The surface this binder covers is a stretch of β-strands and their flanking loops on a putative lipoprotein from Teredinibacter turnerae. It mixes small polar residues with exposed aromatic rings and scattered charges.

Target sequence: MKPKLLLLTALPAVLLSACGGGTVDSSDLKTEGIHATIRIYAVGNKTDVDVRLTAGGPNGSDVELTSDELLYATAYGNIQKLEREPQAFGLFDSYITSFTDNIPGETIDIIFMRPNDADAPESYVVVPPKVNFVSHSPTTKHSVSIDEDINVSWEKNYSGSITVNTGLSCTYMSTSNSYYFEEEITDTGSYNSFNFAELLDNELPHEDSSCSGKLRVSRIVEGVLDSHYDGGNIKIEQYAELEFNVDYYPL

The starting design, a 68-residue minibinder with three helices: MGIFESAKKDYKKAIKIYKKAKTKEQKYNVLKNFLFWAHFWYYGSEYKEEESEKIIEEFTKKLLKQLE

The predicted pose of the binder on its target:
């Protein structure tokens, strides 16, 4: 069995549809046959909206809308139509738009209107509080040694959990290595004593690699998905991110 | 900078490395490493690690073919 995305028989069928670059016209689908994965990313003064519509589950065929259908978002007193764009560099297609604002407490609505099938107008999220770094050592865009401790703190203004994502990307000539870790923590307002060496595994970068590291602190909130969809979810990630030049050397 | 601009920046870096690669194996590894990064950094960890590895492998082959 050569599945893409999934290990079960049903899952491999879904993966094969996604891997085949499969696209299905929305005119062939009732709204209750469309799965919606809605991701909203808020950082600084921007809010980016990504709506992935699929048939056959979350990894099914990408749904291409007709010109008579409207998928749009409302946020911050503005309305933006979503446009179809390749995402993950061709892994799938999504409908996307952006707002030049980011206002905690506001509601973002995602509205899908269809002339010949049921509408899905009632998906929404509420923007969580911003992650505002109060202090960090070392400062952003600073060079750090790969084993140097990094400490960050932010305003503690929300009682929910925090997700911390850390990543290291190293390049030497035509080779590259990437490392990633995700951790959900209680929002204590800080994340201390992290260093990028913690992300390394058995496949070490070349000793002369140029490396960059990222640390993201996120509040991820699930919203309400319109019940006309064939399942899915809507989430907003309000985050702040630090980027470092990382001086790598074999430890 | 928003998430879409960040992803495009990382893609451009990967393509520069890809163009320097001399063998198909090197090109494959550059794209696989990039898709691993993009999958987890931009799309989260909603998939189990084993499932993600299979997704990344299959789409690395597809992307390599598209860029030939």
């Amino acid at each position: 069995m050569k599945p893409k995305l999934l290990l079960l028989t049903a899952l491999p069928a879904v993966l094969l549809s996604a891997c085949g670059g499969g696209t299905v016209d929305s005119s062939d689908l009732k709204t209750e046959g469309i799965h919606a994965t809605i991701r909203i990313y808020a950082v600084g003064n921007k809010t980016d909206v990504d709506v992935r519509l699929t048939a056959g589950g979350p990894n099914g065929s990408d749904v291409e809308l007709t010109s008579d259908e409207l998928l749009y978002a409302t946020a911050y007193g503005n309305i933006q139509k979503l446009e179809r764009e390749p995402q993950a560099f061709g892994l799938f297609d999504s409908y996307i738009t952006s707002f030049t604002d980011n206002i905690p407490g506001e509601t973002i609505d995602i509205i899908f209107m269809r002339p010949n099938d049921a509408d899905a107008p009632e998906s929404y999220v509420v923007v969580p509080p911003k992650v505002n770094f109060v202090s960090h050592s070392p400062t952003t865009k600073h060079s750090v040694s790969i084993d140097e401790d990094i400490n960050v703190s932010w305003e503690k203004n929300y009682s929910g959990s925090i997700t911390v994502n850390t990543g290291l990307s190293c390049t030497y000539m035509s080779t590259s290595n990437s490392y990633y870790f995700e951790e959900e923590i209680t929002d204590t307002g800080s994340y201390n004593s992290f260093n990028f060496a913690e992300l390394l595994d058995n496949e070490l970068p070349h000793e002369d690699s140029s490396c960059s590291g990222k640390l993201r602190v996120s509040r991820i909130v699930e919203g309400v998905l319109d019940s006309h969809y064939d399942g899915g979810n809507i989430k907003i990630e309000q985050y702040a991110e630090l980027e470092f030049n990382v001086d790598y050397y074999p430890l | 900078m928003g998430i879409f601009e960040s992803a495009k920046k990382d893609y451009k870096k990967a393509i520069k490395i890809y163009k320097k690669a001399k063998t198909k194996e090197q090109k494959y590894n550059v794209l696989k490493n990039f898709l691993f990064w993009a999958h987890f950094w931009y799309y989260g960890s909603e998939y189990k690690e084993e499932e993600s590895e299979k997704i990344i492998e299959e789409f690395t082959k597809k992307l390599l073919k598209q860029l030939e």

All structures and outcomes described here were computed, and none was measured in an experiment.

The first variant, S52R in helix 3, came out behind the starting design in the prediction and was set aside. The serine had no steady contact, and the arginine only grazed target Y180. Binder Y43 also lost a hydrogen bond to the backbone of target A88, which may have contributed.

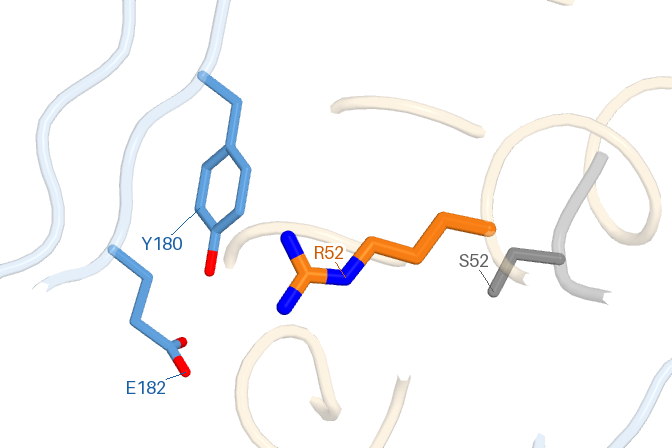
S52R near target Y180 and E182, with the old side chain gray, the new one orange and target residues blue. Dashes in these pictures mark polar contacts in a single prediction; the description keeps to bonds found in a majority of the models.

With E46S and E58W together, predicted affinity was far lower. Binder E46, in the loop after helix 2, had formed salt bridges with target R39 and K235, while E58 in helix 3 had no lasting contact. Losing those bridges is a plausible cause, but the variant could not be placed reliably on the target.

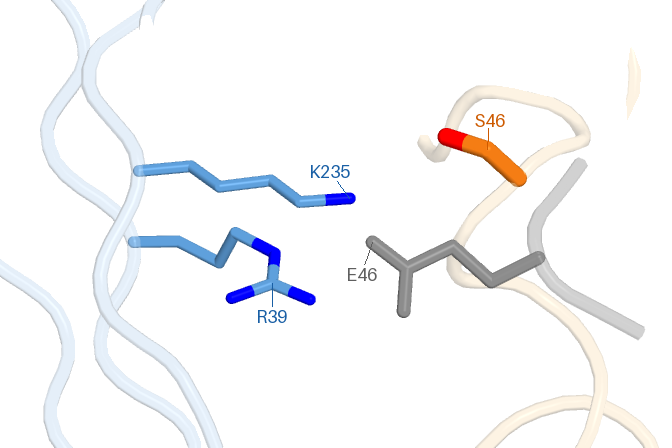
E46S laid onto the earlier design's pose, beside target R39 and K235.

F59R in helix 3 came out ahead in the prediction and became the current lead. The phenylalanine had rested against target L91. The arginine hydrogen-bonded to that residue's backbone and formed salt bridges with target D62 and D93, despite the like charge of target R52 nearby. This charged patch probably suits a polar side chain better than a hydrophobic ring.

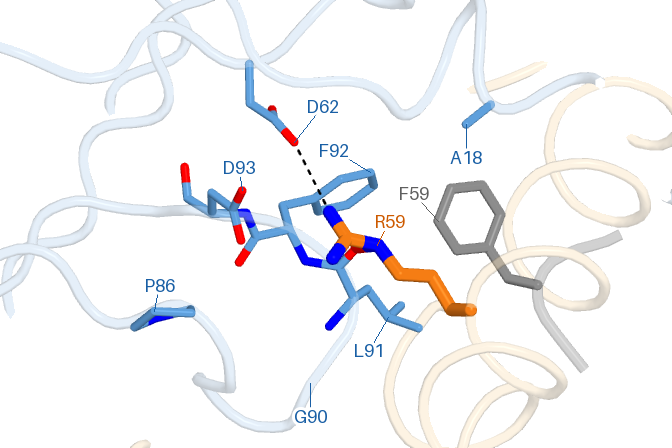
F59R among target D62, L91, D93 and their neighbors.

K20Q in helix 1 left predicted affinity essentially unchanged and was not kept. The lysine had only brushed target S174, and the glutamine did the same with M173 and S174, as fits a peripheral position.

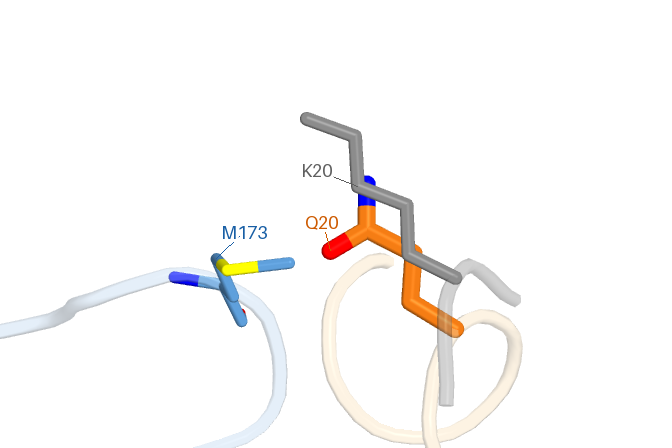
K20Q beside target M173.

The pair A7I and Y42L was expected to help, and both joined the current lead. In helix 1, isoleucine reached target F89, where alanine had made no steady contact. In helix 2, leucine kept the backbone hydrogen bond to target Y41 and added packing against it. Both put aliphatic side chains against aromatic residues, so either could explain the gain.

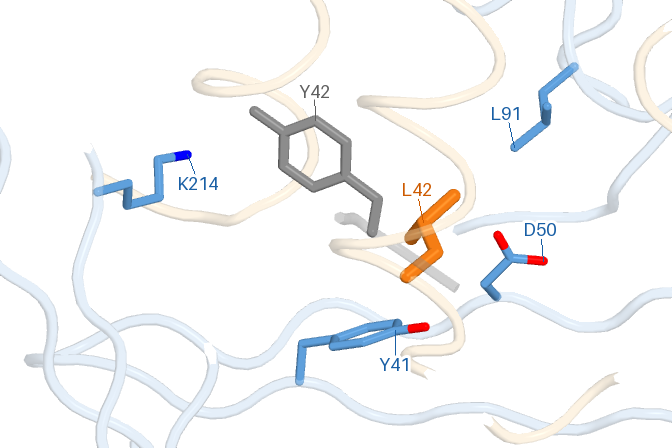
Y42L with target Y41, D50, L91 and K214.

N33F with E51L fell far behind in the prediction. Binder N33 in helix 2 had packed against target S176 and hydrogen-bonded to S178. Phenylalanine cannot make that bond and lay against target S169, T171 and S212 instead, while the new leucine in helix 3 met Y180. The pose shifted, and binder I17 lost its packing, suggesting that the new contacts came at the expense of the existing fit.

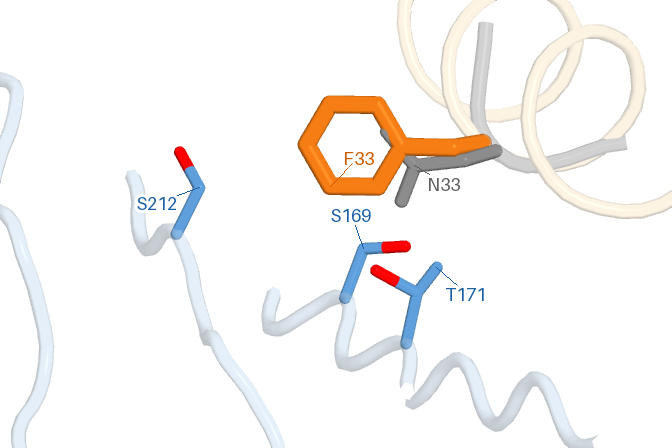
N33F near target S169, T171 and S212, with the old binder laid onto the new pose.

Combining K8L and W41E lowered predicted affinity. Binder W41 in helix 2 had lain across target N165, T166, G167, K214 and R216. Glutamate traded that packing for salt bridges to the two basic residues, but sat close to target E241, and the pose shifted. The leucine in helix 1 packed more fully on target F89 than the lysine had, without rescuing the pair.

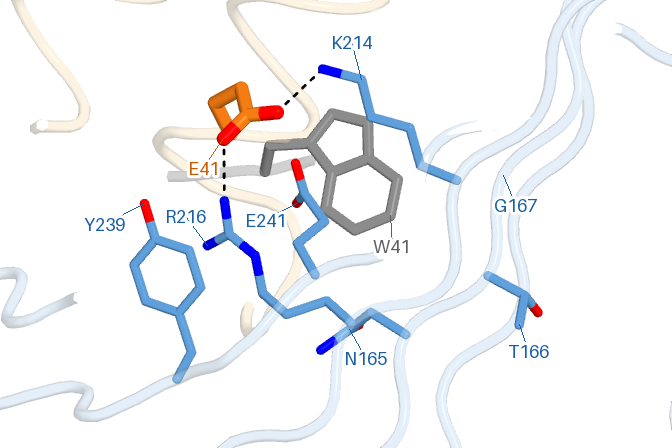
W41E with target N165 to G167, K214, R216 and E241.

F36K in helix 2 came out level in the prediction, so the current lead stood. The lysine lay against target Y180, which the phenylalanine had scarcely reached, but the added contact brought no evident benefit.

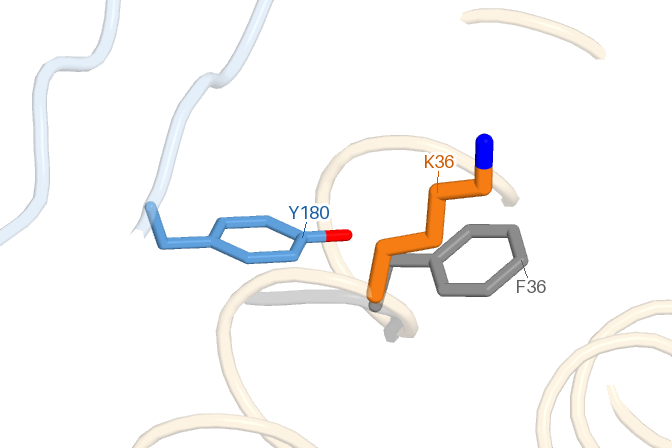
F36K beside target Y180.

On its own, W41K was expected to hurt. The backbone hydrogen bond to target R216 survived, but the tryptophan's packing disappeared, the lysine sat near the like charge of target K214, and the pose moved. With both charges faring poorly here, loss of the broad ring is the likelier common cause.

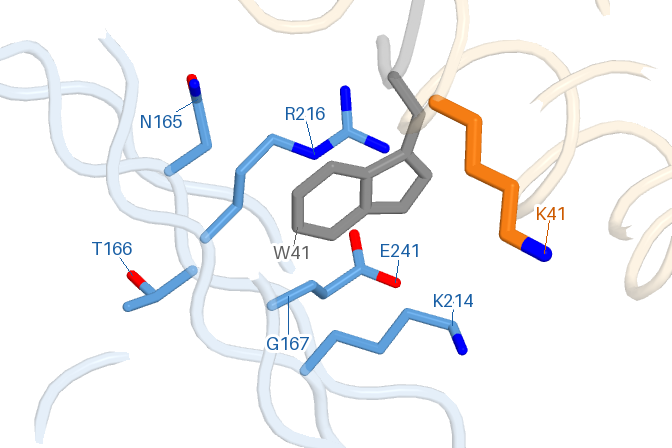
W41K with target N165 to G167, K214, R216 and E241.

Made together, F36K and S52R raised predicted affinity and were carried forward. Both side chains packed against target Y180, and the arginine also hydrogen-bonded to it, where the old residues had made little or no contact. F36K alone had been neutral, and S52R had been unfavorable in the starting design. The two may cooperate around the tyrosine, although the substitutions adopted in between could also have changed how the arginine fitted.

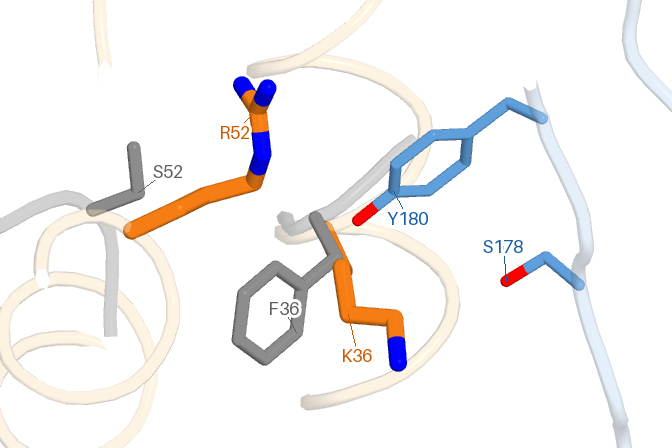
F36K and S52R with target S178 and Y180.

Predicted affinity dropped sharply with F34S and H39V, both in helix 2. Serine still contacted target F89, as phenylalanine had, while valine hardly reached target L91, against which histidine had packed. Binder L35 also lost contact with target G90. Smaller side chains probably covered this hydrophobic loop less well, though neither substitution was tested alone.

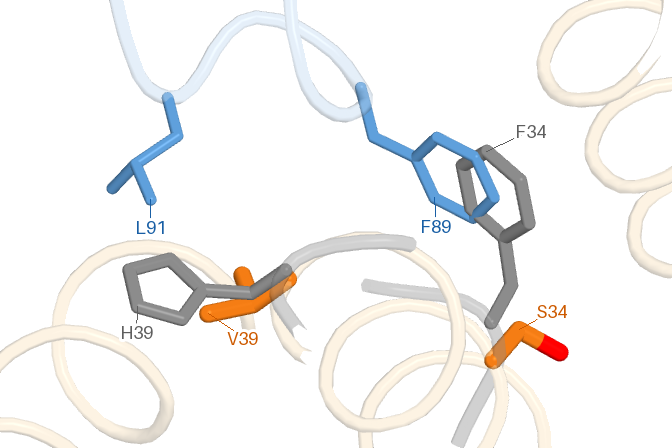
H39V and F34S with target F89 and L91.

K8E plus Q66K made no appreciable difference to the prediction and was not adopted. Glutamate in helix 1 loosened the contact with target F89, and position 66 in helix 3 only skimmed the target around Q87 with either side chain.

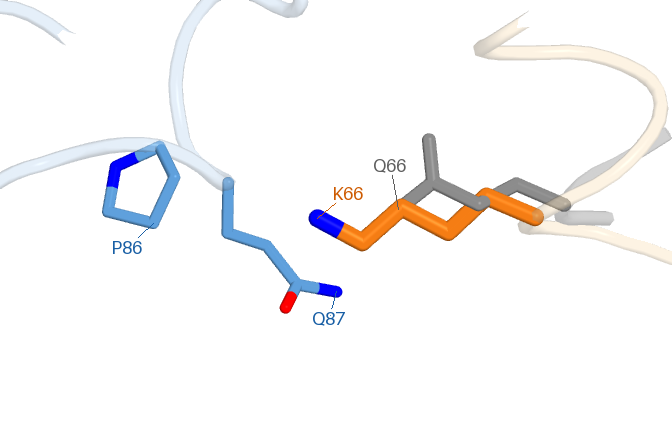
Q66K near target P86 and Q87.

The variant carrying E46D and R59N roughly tied with the current lead in the prediction and did not replace it. Aspartate preserved the salt bridges to target R39 and K235. Asparagine still packed on target L91 but gave up the hydrogen bond to its backbone and the bridge to D62, which suggests that binder position 59 does not strictly need a charge.

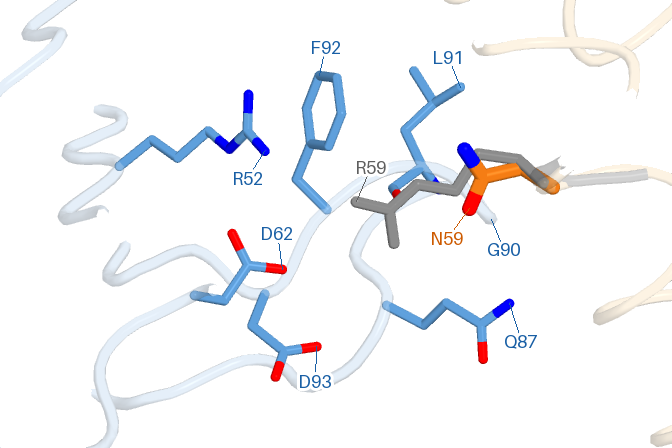
R59N among target R52, D62, L91 and D93.

Y11M with W41D came out behind in the prediction. Methionine in helix 1 lost the tyrosine's faint contact with target F89. Aspartate, like glutamate earlier, bridged to target K214 and R216 while sitting near E241. Once again, ion pairs seemed a poor replacement for the tryptophan's packing.

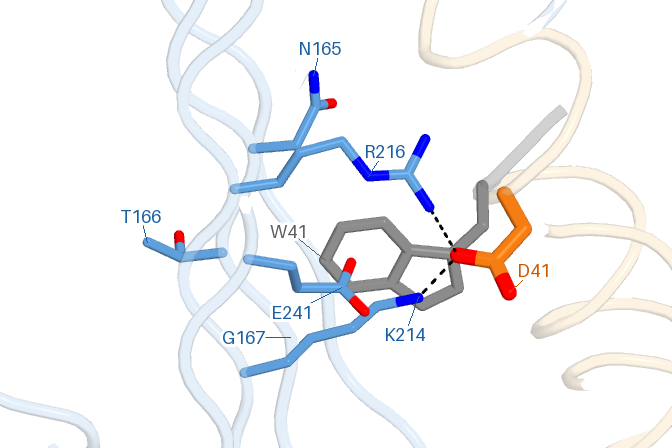
W41D with target N165 to G167, K214, R216 and E241.

For W41T and L42V, predicted affinity was lower. Valine kept the leucine's contacts with target Y41, whereas threonine retained only the backbone hydrogen bond to target R216. That points to the missing tryptophan, this time with no new charge involved.

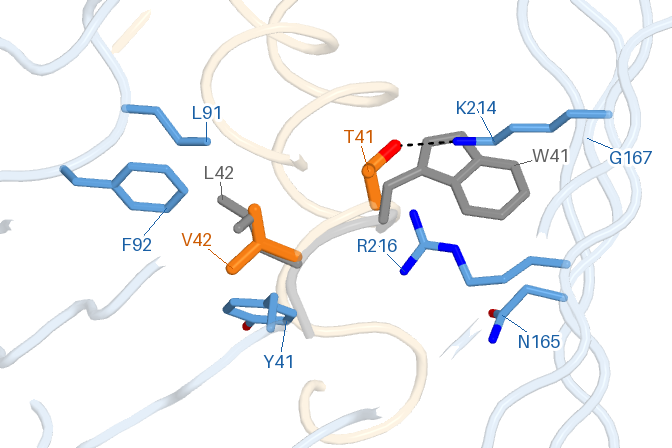
W41T and L42V with target Y41, N165, G167, K214 and R216.

W37M and L42K, both in helix 2, were neutral together in the prediction and were not kept. Methionine held on to target G167 and S178, exchanging L168 and S169 for Y180. Lysine preserved the contacts with target Y41, reached L91 and formed a salt bridge with D50. Either both were tolerated, or a gain offset a loss.

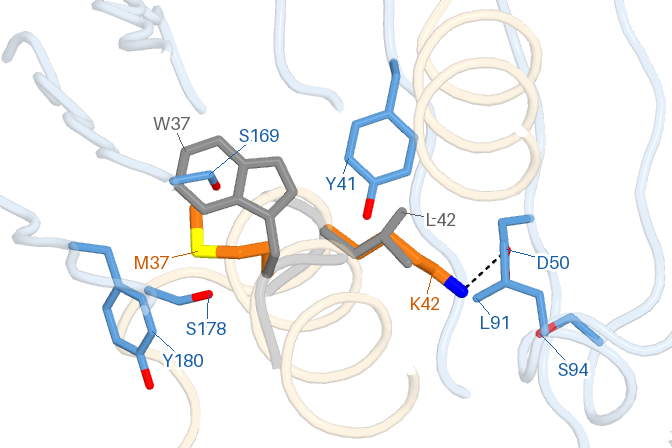
W37M and L42K with target Y41, D50, L91, S169, S178 and Y180.

F40V paired with S45H was expected to hurt. Binder F40 in helix 2 had spanned target N165, Y180, F181 and E182, but valine reached only Y180. In the binder's loop, histidine kept the backbone hydrogen bond to target E182 but lost the one made by the serine side chain. Either loss could account for the result.

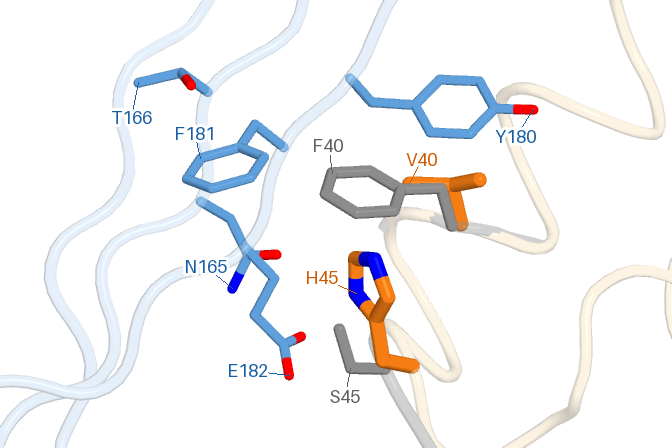
F40V and S45H with target N165, T166 and Y180 to E182.

The best design overall carried A7I, F36K, Y42L, S52R and F59R. It came out far ahead of the start in the prediction, with a confidently modelled interface.

Its sequence: MGIFESIKKDYKKAIKIYKKAKTKEQKYNVLKNFLKWAHFWLYGSEYKEEEREKIIEERTKKLLKQLE

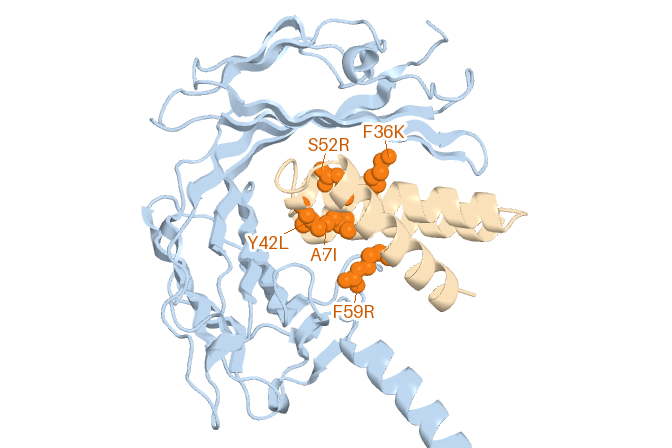
The whole final complex, with the target pale blue, the binder pale orange and side chains that differ from the start as orange spheres.

Against this target, the predictions favor a helix 2 that lays large side chains across the strands. The clearest case is binder W41, over target N165 to G167, K214 and R216, since every variant with an acidic, basic or small residue there fell behind. They also favor long basic side chains together at binder positions 36 and 52 around target Y180, and a polar residue such as arginine at binder position 59.

On the less direct evidence of paired substitutions, they favor isoleucine at binder position 7 against target F89, an aliphatic stretch at position 42 against target Y41, and an acid at position 46 facing target R39 and K235. Binder N33 and S45 appear best left as small hydrogen-bonding residues. The changes to avoid are replacing binder W41, shrinking F34, H39 or F40, putting a bulky ring at position 33, and removing the charge at position 46.